# Working through a nanobody interface with EthD

The starting design was a nanobody modelled against EthD, an ethyl tert-butyl ether degradation protein from Sphingobium. None of these binders was made or assayed, so all structures and binding effects are predictions.

Target sequence: MKEYVYVVHTRPLPGREDDFNKWYSDEHLADVVALPGFVAAQRYRIADPADPKSPERIYLSTYTMRTDDPQAALDHMHKLVASGEMHVTDAVEVSDAVAHLYEVITPVVTAD

Starting nanobody: QVQLQESGGGLVQAGGSLRLSCTVSGRTSNPFFMGWFRQAAGKGREFVAAMLTLYGSSYHTDSVKGRFTISKDSAKNTMYLQMNSLKPEDTAVYYCAHATRNGAVSDAGAYDNWGQGTQVTVSS

Modelled complex:
Amino acid sequence: MKEYVYVVHTRPLPGREDDFNKWYSDEHLADVVALPGFVAAQRYRIADPADPKSPERIYLSTYTMRTDDPQAALDHMHKLVASGEMHVTDAVEVSDAVAHLYEVITPVVTAD
Amino acid sequence: QVQLQESGGGLVQAGGSLRLSCTVSGRTSNPFFMGWFRQAAGKGREFVAAMLTLYGSSYHTDSVKGRFTISKDSAKNTMYLQMNSLKPEDTAVYYCAHATRNGAVSDAGAYDNWGQGTQVTVSS
């Protein structure tokens, strides 16, 4: 099997940040990693939100994938959303979302 | 309010092609998914195709799979339905619609806003 990371940038709708973060952190990461081909996930936020050049309230999610067919795994997740079986909050700004699939090309390198 | 306007309908012979457009205007919208439905004379409204905005993935009813393609031009706030290899049974009024919440894309009840429709007539 090959390894990938699926990288997603999203933002909440104005005034909906608490709902967005609660759904994402308490529910969505677990829902996705339970699916075939996904093995881990983590969320991040902009470290310096006071920087006036930073995009407003962009959040990052990373999903570690281990699969022979990463597109099939993503398609399966998208079908669960399209059928209504996977819950997606109405607090997410859907028009600004950006996602990219990356193939892992090195082992993990640590500082020890 | 969000307003949806379809265009591109008309008369075409079997085997021909048409491209329908759906332009979104009005207040800021957050369309979770957008879709196309159709209604033949004397029948109910039937799901044709939809696109999830968040992922860009598309879904089609079986009878149009491989013949119809849904796409989007975000700069123009326009969704398209490219209809190829048209058959007489594709004759209907075509409606675009959008939903502001997650739900089943094939369920007309999941959609909050609808266009007025555009007639597509396929002659043999």
């Amino acid at each position: 099997m090959k390894e990938y990371v699926y990288v997603v940038h999203t933002r909440p709708l104005p005034g909906r940040e608490d709902d967005f973060n609660k759904w994402y952190s308490d529910e969505h990461l677990a829902d996705v990693v339970a699916l075939p081909g996904f093995v881990a996930a983590q969320r991040y936020r902009i470290a310096d939100p006071a920087d006036p050049k930073s995009p407003e309230r962009i959040y990052l999610s990373t999903y570690t994938m281990r699969t022979d067919d990463p597109q099939a795994a993503l398609d399966h997740m998208h079908k669960l959303v399209a059928s209504g079986e996977m819950h997606v909050t109405d607090a997410v700004e859907v028009s600004d979302a950006v996602a990219h699939l990356y193939e892992v090309i090195t082992p993990v390198v640590t500082a020890d | 309010q969000v307003q949806l306007q379809e265009s591109g309908g008309g008369l075409v012979q079997a085997g021909g092609s048409l491209r329908l457009s759906c332009t979104v205007s009005g207040r800021t919208s957050n369309p979770f998914f957008m879709g196309w439905f159709r209604q033949a004379a004397g029948k109910g409204r039937e799901f044709v195709a939809a696109m999830l905005t968040l992922y860009g993935s598309s879904y089609h009813t079986d009878s149009v799979k491989g013949r119809f393609t849904i796409s989007k031009d975000s700069a123009k706030n326009t969704m398209y339905l490219q209809m190829n290899s048209l058959k007489p049974e594709d004759t209907a009024v075509y409606y675009c619609a959008h939903a502001t919440r997650n739900g089943a894309v094939s369920d007309a009840g999941a959609y909050d806003n609808w266009g007025q429709g555009t007639q597509v007539t396929v002659s043999s």

Numbering runs sequentially along each chain, without an antibody scheme. The nanobody lay across a target helix and the loop following it. In CDR1, Asn30 hydrogen-bonded to the backbone of target Val92 and Val94, while Phe32 covered nonpolar loop residues. From CDR2, Leu52, Tyr55 and Tyr59 met the helix around target His78, Val81 and Ala82. CDR3 added hydrogen bonds from Asn102 and Val105 to the target backbone.

Each candidate was compared with its parent sequence, the best design up to that point. Replacements are always in the nanobody.

## Asn30Lys/Thr100Gly

Besides its hydrogen bonds, Asn30 rested against target Leu13 and Val94; Thr100 only grazed target Asp90. The candidate was far inferior by the score, and no reliable pose emerged. Lysine probably could not reproduce the short amide's backbone bonds, although glycine may also have loosened CDR3.

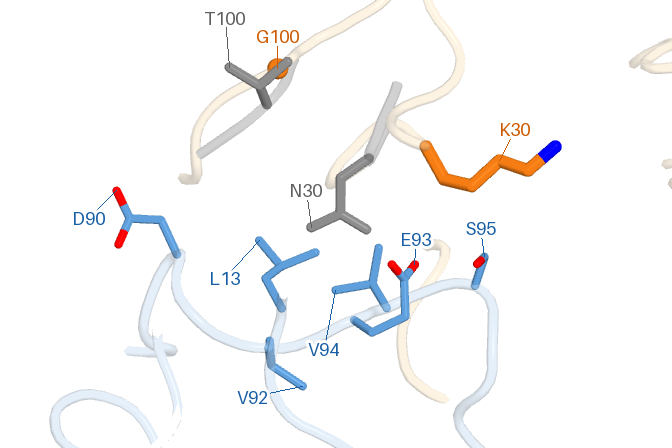
Asn30Lys/Thr100Gly near target Asp90, Val92 and Val94, with old side chains gray, new ones orange and target residues blue. Only one of the repeated predictions is pictured each time, with dashes for its possible hydrogen bonds; the discussion ignores those that don't recur across predictions.

## Ser57Thr/Ala104Asn

Ser57 brushed target His78, and Ala104 lay against target Ser83. This pair was expected to give a stronger binder and became the parent sequence. Both new residues kept the same partners, so the contacts did not explain the gain.

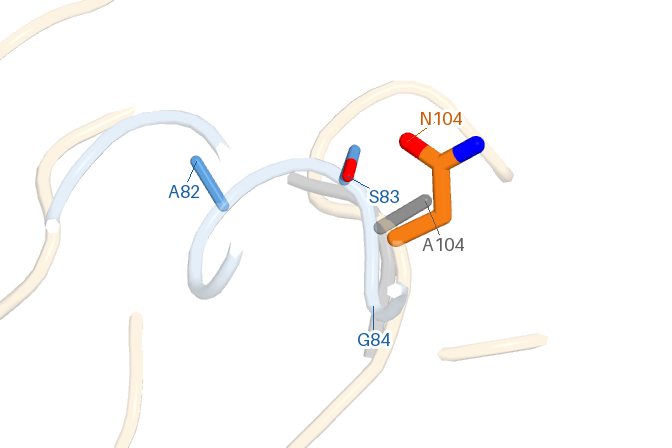
Ala104Asn beside target Ala82, Ser83 and Gly84.

## Leu54Ile/Tyr55Trp

Leu54 touched target Val94, and Tyr55 leaned on target His78 and Val81. The score was essentially unchanged, and the parent sequence stayed. Isoleucine kept its contact, while tryptophan added hydrogen bonds to target Tyr6 and His78. Asn30 lost both backbone bonds, however, perhaps cancelling those gains.

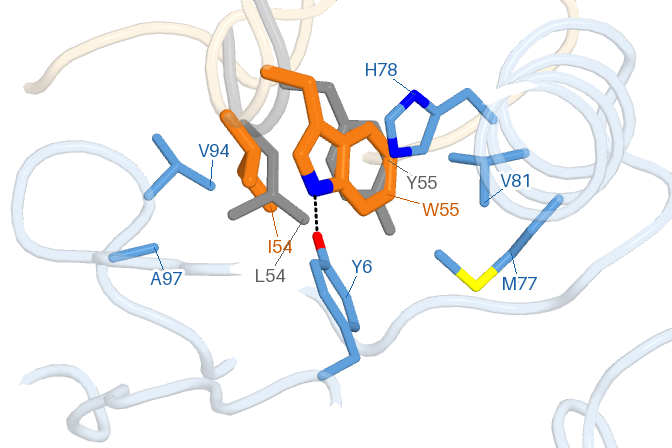
Tyr55Trp and Leu54Ile near target Tyr6, His78, Val81 and Val94.

## Phe32Tyr/Leu52Gly

Phe32 covered target Val88, Asp90, Val92 and Val94, while Leu52 sat on target Val81 and Ala82. A much weaker binder was predicted. Tyrosine bonded to the backbone of target Val88 but left the other two valines, and glycine gave up the helix contacts. One hydrogen bond apparently could not repay so much lost nonpolar packing.

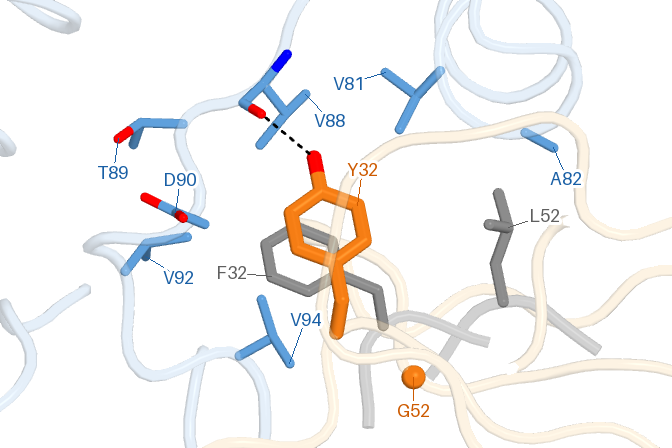
Phe32Tyr/Leu52Gly with target Val81, Ala82, Val88 and Val94.

## Leu54Tyr/Val105Leu

Leu54 contacted target Val94; Val105 packed against target Ala82 and shared a backbone hydrogen bond with it. By the score, the result was greatly inferior. Leu105 preserved both interactions and Tyr54 reached target Ala97, but Asn30 lost its bond to target Val94. The larger ring may have displaced its neighbours.

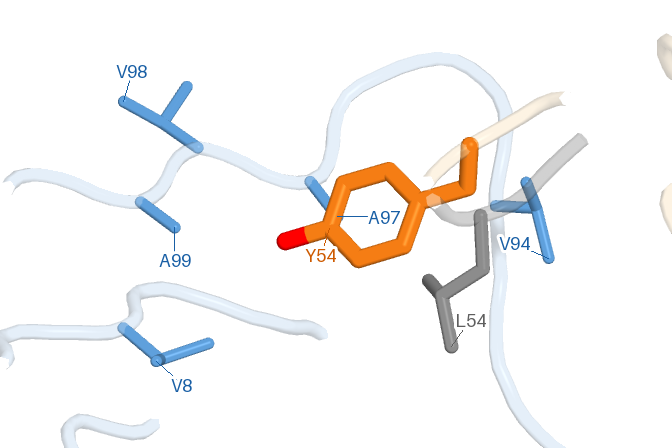
Leu54Tyr near target Val94 and Ala97.

## Tyr59His/Gly103Asn

Tyr59 bonded to the backbone of target His78 and touched target Ala82, while Gly103 skimmed target Val81 through Gly84. The candidate was expected to be a weaker binder. Asn103 added no firm contact. His59 still met the helix but lacked the hydrogen bond, plausibly because it could not match the reach of tyrosine's hydroxyl.

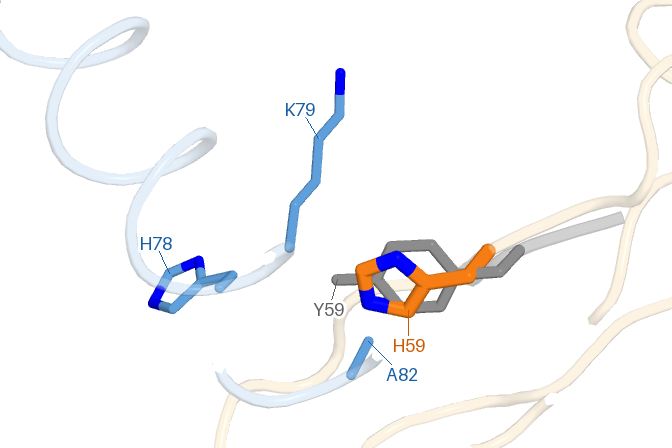
Tyr59His beside target His78, Lys79 and Ala82.

## Leu52Trp/Thr53Asp/Tyr55Phe/Asn104Gly

Leu52 and Tyr55 rested on the target helix, Thr53 on target Val94, and Asn104 on target Ser83. Replacing all four proved far inferior by the score. Trp52 occupied target His78 and Val81, Phe55 moved to target Val8 and Ala99, and Asp53 and Gly104 made only faint contact. Tryptophan may have crowded its neighbour off the helix.

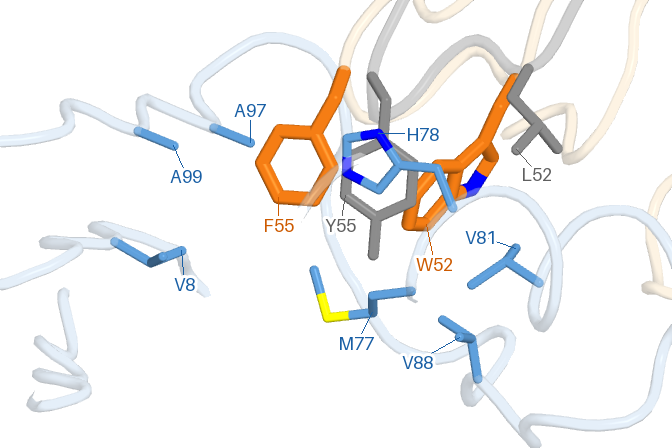
Tyr55Phe and Leu52Trp near target Val8, His78, Val81 and Ala99.

## Asn30Tyr/Tyr55His/Arg101Asn/Asn102Ser

Asn30 bonded to the target loop, as did Asn102, through the backbone of target Val81 and Val88. Tyr55 met the helix, and Arg101 grazed target Asp90. Predicted binding was much weaker, with no dependable pose. Removing both bonding amides was a likely cause, though the four effects could not be separated.

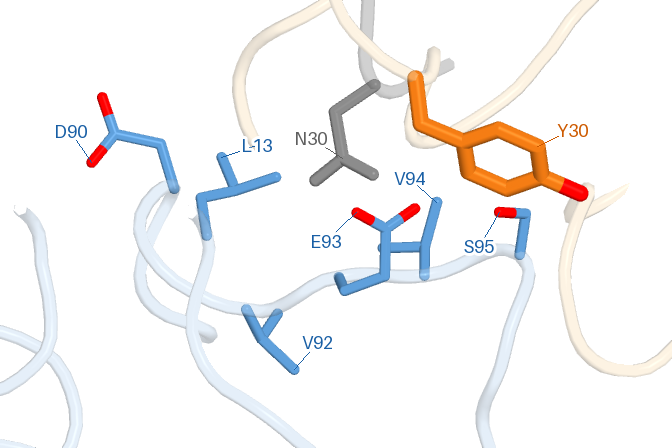
Asn30Tyr near target Leu13, Val92 and Val94, with the variant laid onto the earlier design's pose.

## Asn102Gly/Gly103Glu

Asn102 linked the backbone of target Val81 and Val88, while Gly103 lightly touched the helix end. This candidate was far inferior by the score and could not be placed with confidence. Glycine has no side chain to form that link, and glutamate may have added an unpaired charge.

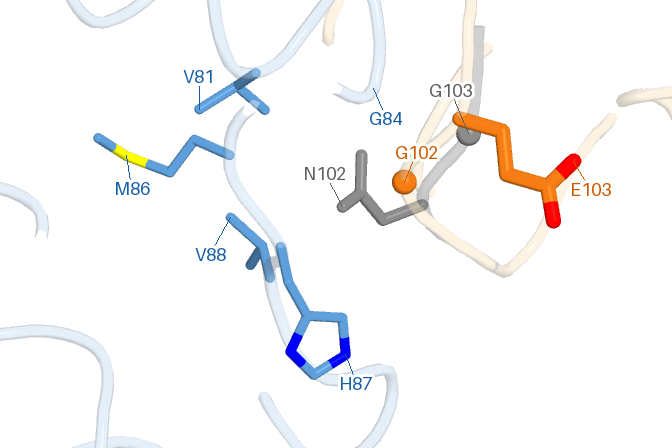
Asn102Gly/Gly103Glu near target Val81, Gly84, Met86 and Val88.

## Leu52Ile/Thr53Arg/Leu54Pro/Asn102Ile

Leu52 touched target Val81 and Ala82, Thr53 and Leu54 shared target Val94, and Asn102 bonded to the target backbone. The prediction was a far weaker binder of uncertain placement. Isoleucine's side chain cannot hydrogen-bond as Asn102 did, and proline could have distorted CDR2.

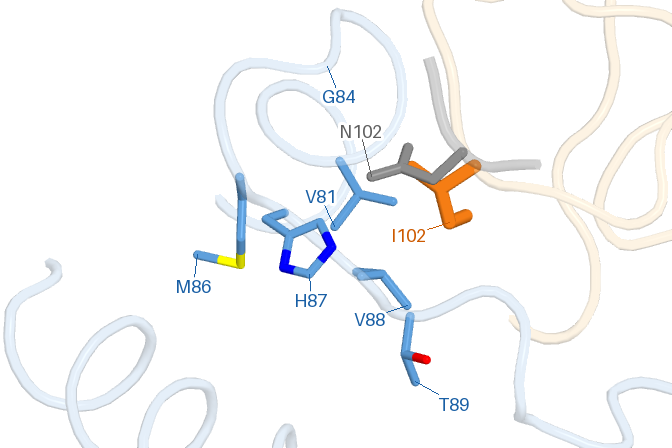
Asn102Ile near target Val81, Met86 and Val88.

## Leu52Asp/Leu54Trp/Tyr55Phe/Arg101Phe

Leu52 and Tyr55 shared target Val81, Leu54 met target Val94, and Arg101 brushed target Asp90. The score marked this combination as greatly inferior, and its pose was unresolved. Burying aspartate against nonpolar helix residues would be costly, as might fitting tryptophan at position 54.

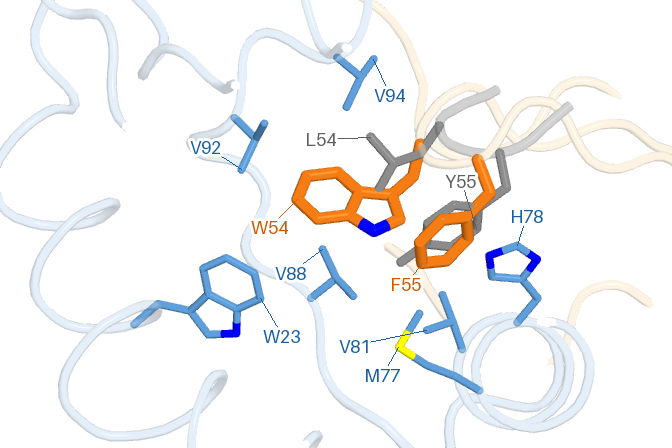
Leu54Trp and Tyr55Phe near target His78, Val81 and Val94.

## Val105Ile/Ala110Leu

Val105 held target Ala82 through packing and a backbone bond; Ala110 had no lasting target contact. The candidate was superior by the score and became the parent sequence. Ile105 kept both interactions, and Leu110 stayed clear of the target. Phe32 shifted from target Val94 to Val81, and Phe33 reached target Ala82, suggesting a snugger fit around the helix.

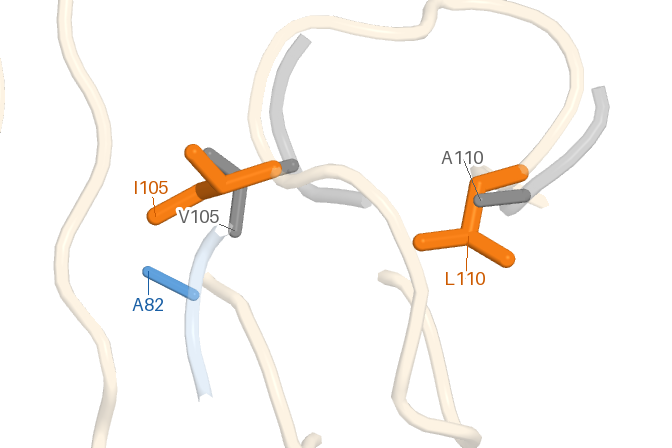
Val105Ile/Ala110Leu with target Ala82.

## Leu52His/Thr53Asp

Leu52 now lay against target His78 and Val81, and Thr53 scarcely reached target Val94. A considerably weaker binder was expected. His52 only grazed target Val81, while Asp53 pressed against target Val94. Polar groups probably suited these greasy surfaces poorly.

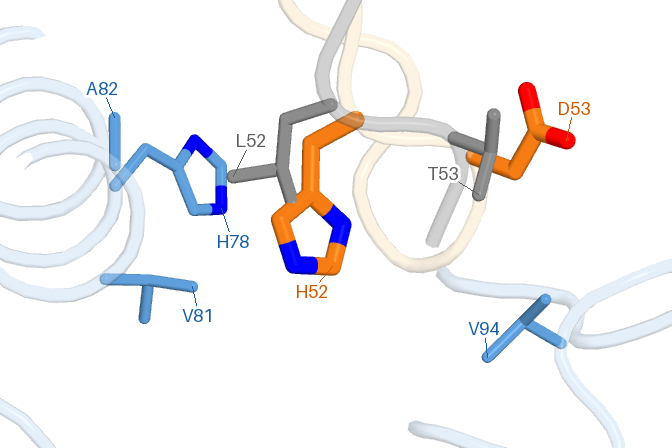
Leu52His/Thr53Asp near target His78, Val81 and Val94.

## Asn30Gln/Gly103Pro

Asn30 bonded to target Val92 and Val94, and Gly103 now shared a backbone bond with target Gly84. The pair was far inferior by the score, without a trustworthy pose. Glutamine's extra carbon may have misplaced the amide, while proline restricts the backbone and lacks an NH donor.

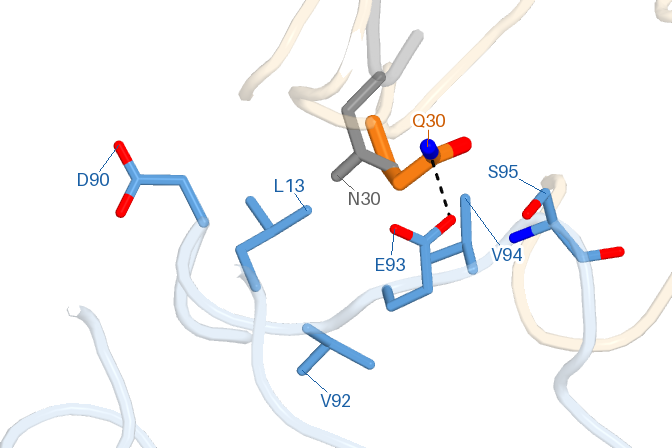
Asn30Gln near target Leu13, Val92 and Val94.

## Thr57Ser/Thr100Leu

Thr57 rested on target His78, and Thr100 skimmed target Asp90. Expected binding hardly moved, so neither replacement was kept. Serine made lighter contact and leucine remained marginal, consistent with both positions lying at the interface rim.

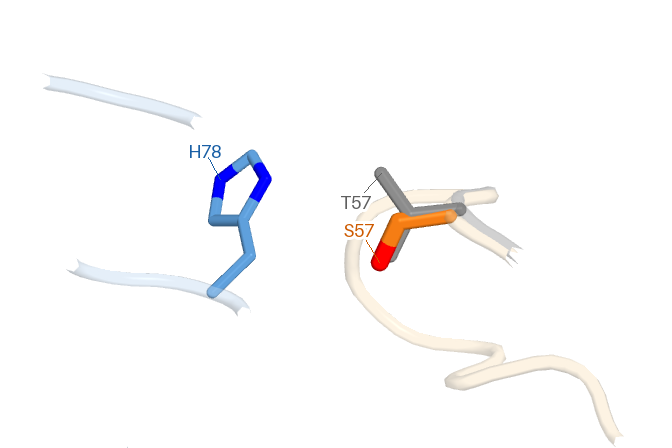
Thr57Ser beside target His78.

## Thr28Pro/Met34Leu/Thr53Val/Thr100Leu

Thr28 and Met34 had no stable target contacts; Thr53 grazed target Val94, and Thr100 grazed target Asp90. This candidate was expected to be a stronger binder, and all four replacements entered the parent sequence. Only Val53 gained contact, settling against target Val94. Exchanging a hydroxyl for a methyl suits that nonpolar neighbour, but the others might have helped by shaping the loops.

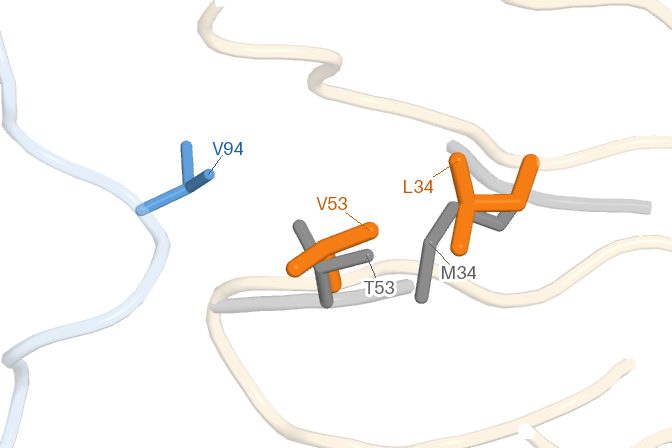
Thr53Val and Met34Leu with target Val94.

## Tyr55Phe/Gly103Tyr

Tyr55 contacted target His78 and Val81, and Gly103 bonded to target Gly84. The candidate scored about level with the parent sequence, which was retained. Both new residues preserved those interactions, suggesting that neither the hydroxyl at 55 nor glycine at 103 was essential.

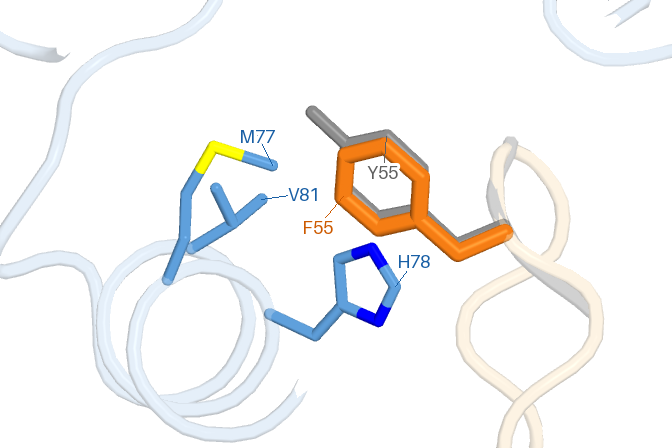
Tyr55Phe beside target Met77, His78 and Val81.

## Leu52Phe/Tyr55Phe

Leu52 covered target Val81 and Ala82, next to Tyr55 on target His78 and Val81. This pairing was inferior by the score. Phe52 lost target Ala82, and both Phe55 and Phe32 lost target Val81. Since Tyr55Phe had just been tolerated, crowding by the ring at 52 was the likelier cause.

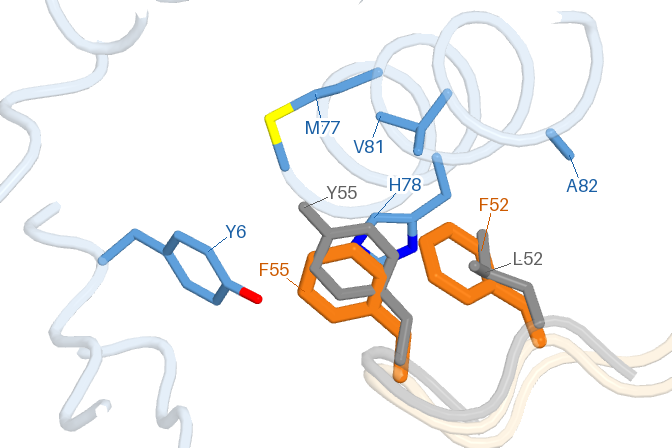
Tyr55Phe and Leu52Phe near target His78, Val81 and Ala82.

## Asn30Ser/Leu54Val/Tyr59Phe/Arg101Tyr

Asn30 and Tyr59 both bonded to the target backbone, while Leu54 and Arg101 lightly touched the target loop. The candidate was expected to be a much weaker binder. Ser30 switched to target Ser95, and Phe59 kept its packing but lost its hydrogen bond. Val54 met target Val94 and Tyr101 met target Asp90, apparently too little compensation.

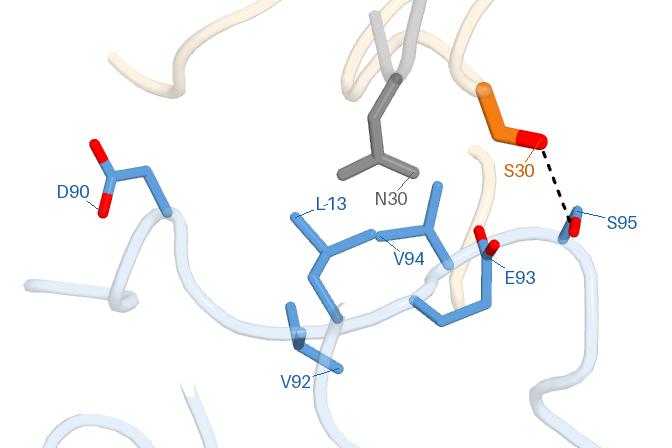
Asn30Ser near target Val92, Val94 and Ser95.

## The resulting design

The best design combined Thr28Pro/Met34Leu/Thr53Val/Ser57Thr/Thr100Leu/Ala104Asn/Val105Ile/Ala110Leu. It was far superior to the start by the score, with a confidently modelled interface.

Final nanobody: QVQLQESGGGLVQAGGSLRLSCTVSGRPSNPFFLGWFRQAAGKGREFVAAMLVLYGTSYHTDSVKGRFTISKDSAKNTMYLQMNSLKPEDTAVYYCAHALRNGNISDAGLYDNWGQGTQVTVSS

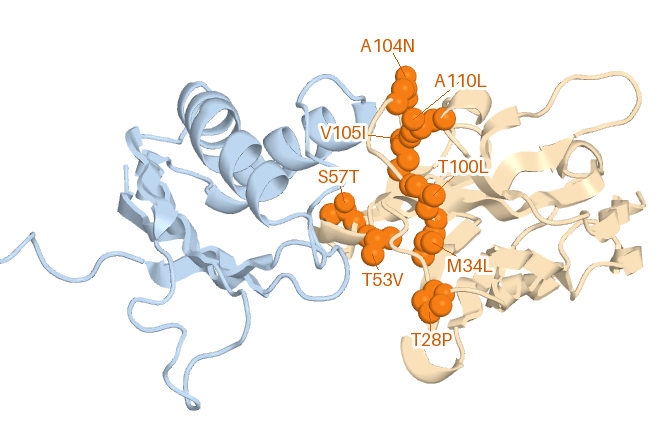
The whole final complex, with the target pale blue, the nanobody pale orange and side chains differing from the start as orange spheres.

## What EthD wants from a binder

The predictions favored short amides that reach exposed target backbone: Asn30 for target Val92 and Val94, and Asn102 for target Val81, Met86 and Val88. They also favored Tyr59, whose hydroxyl could reach the backbone of target His78. Every candidate replacing one of these fared worse, though always with other replacements present.

Around those bonds, the predictions favored fitted nonpolar side chains: Phe32 on target Val81 and Val88, Leu52 on target Val81 and Ala82, Val53 on target Val94, and Phe33 and Ile105 on target Ala82. Position 55 accepted tyrosine, phenylalanine or tryptophan, and position 103 could keep its backbone bond to target Gly84 even as tyrosine.

Combinations placing charge at 52 or 53, glycine or a ring at 52, or a large aromatic at 54 were disfavored. The modelled gains came from leaving the main hydrogen-bonding side chains in place and making mostly modest replacements around them.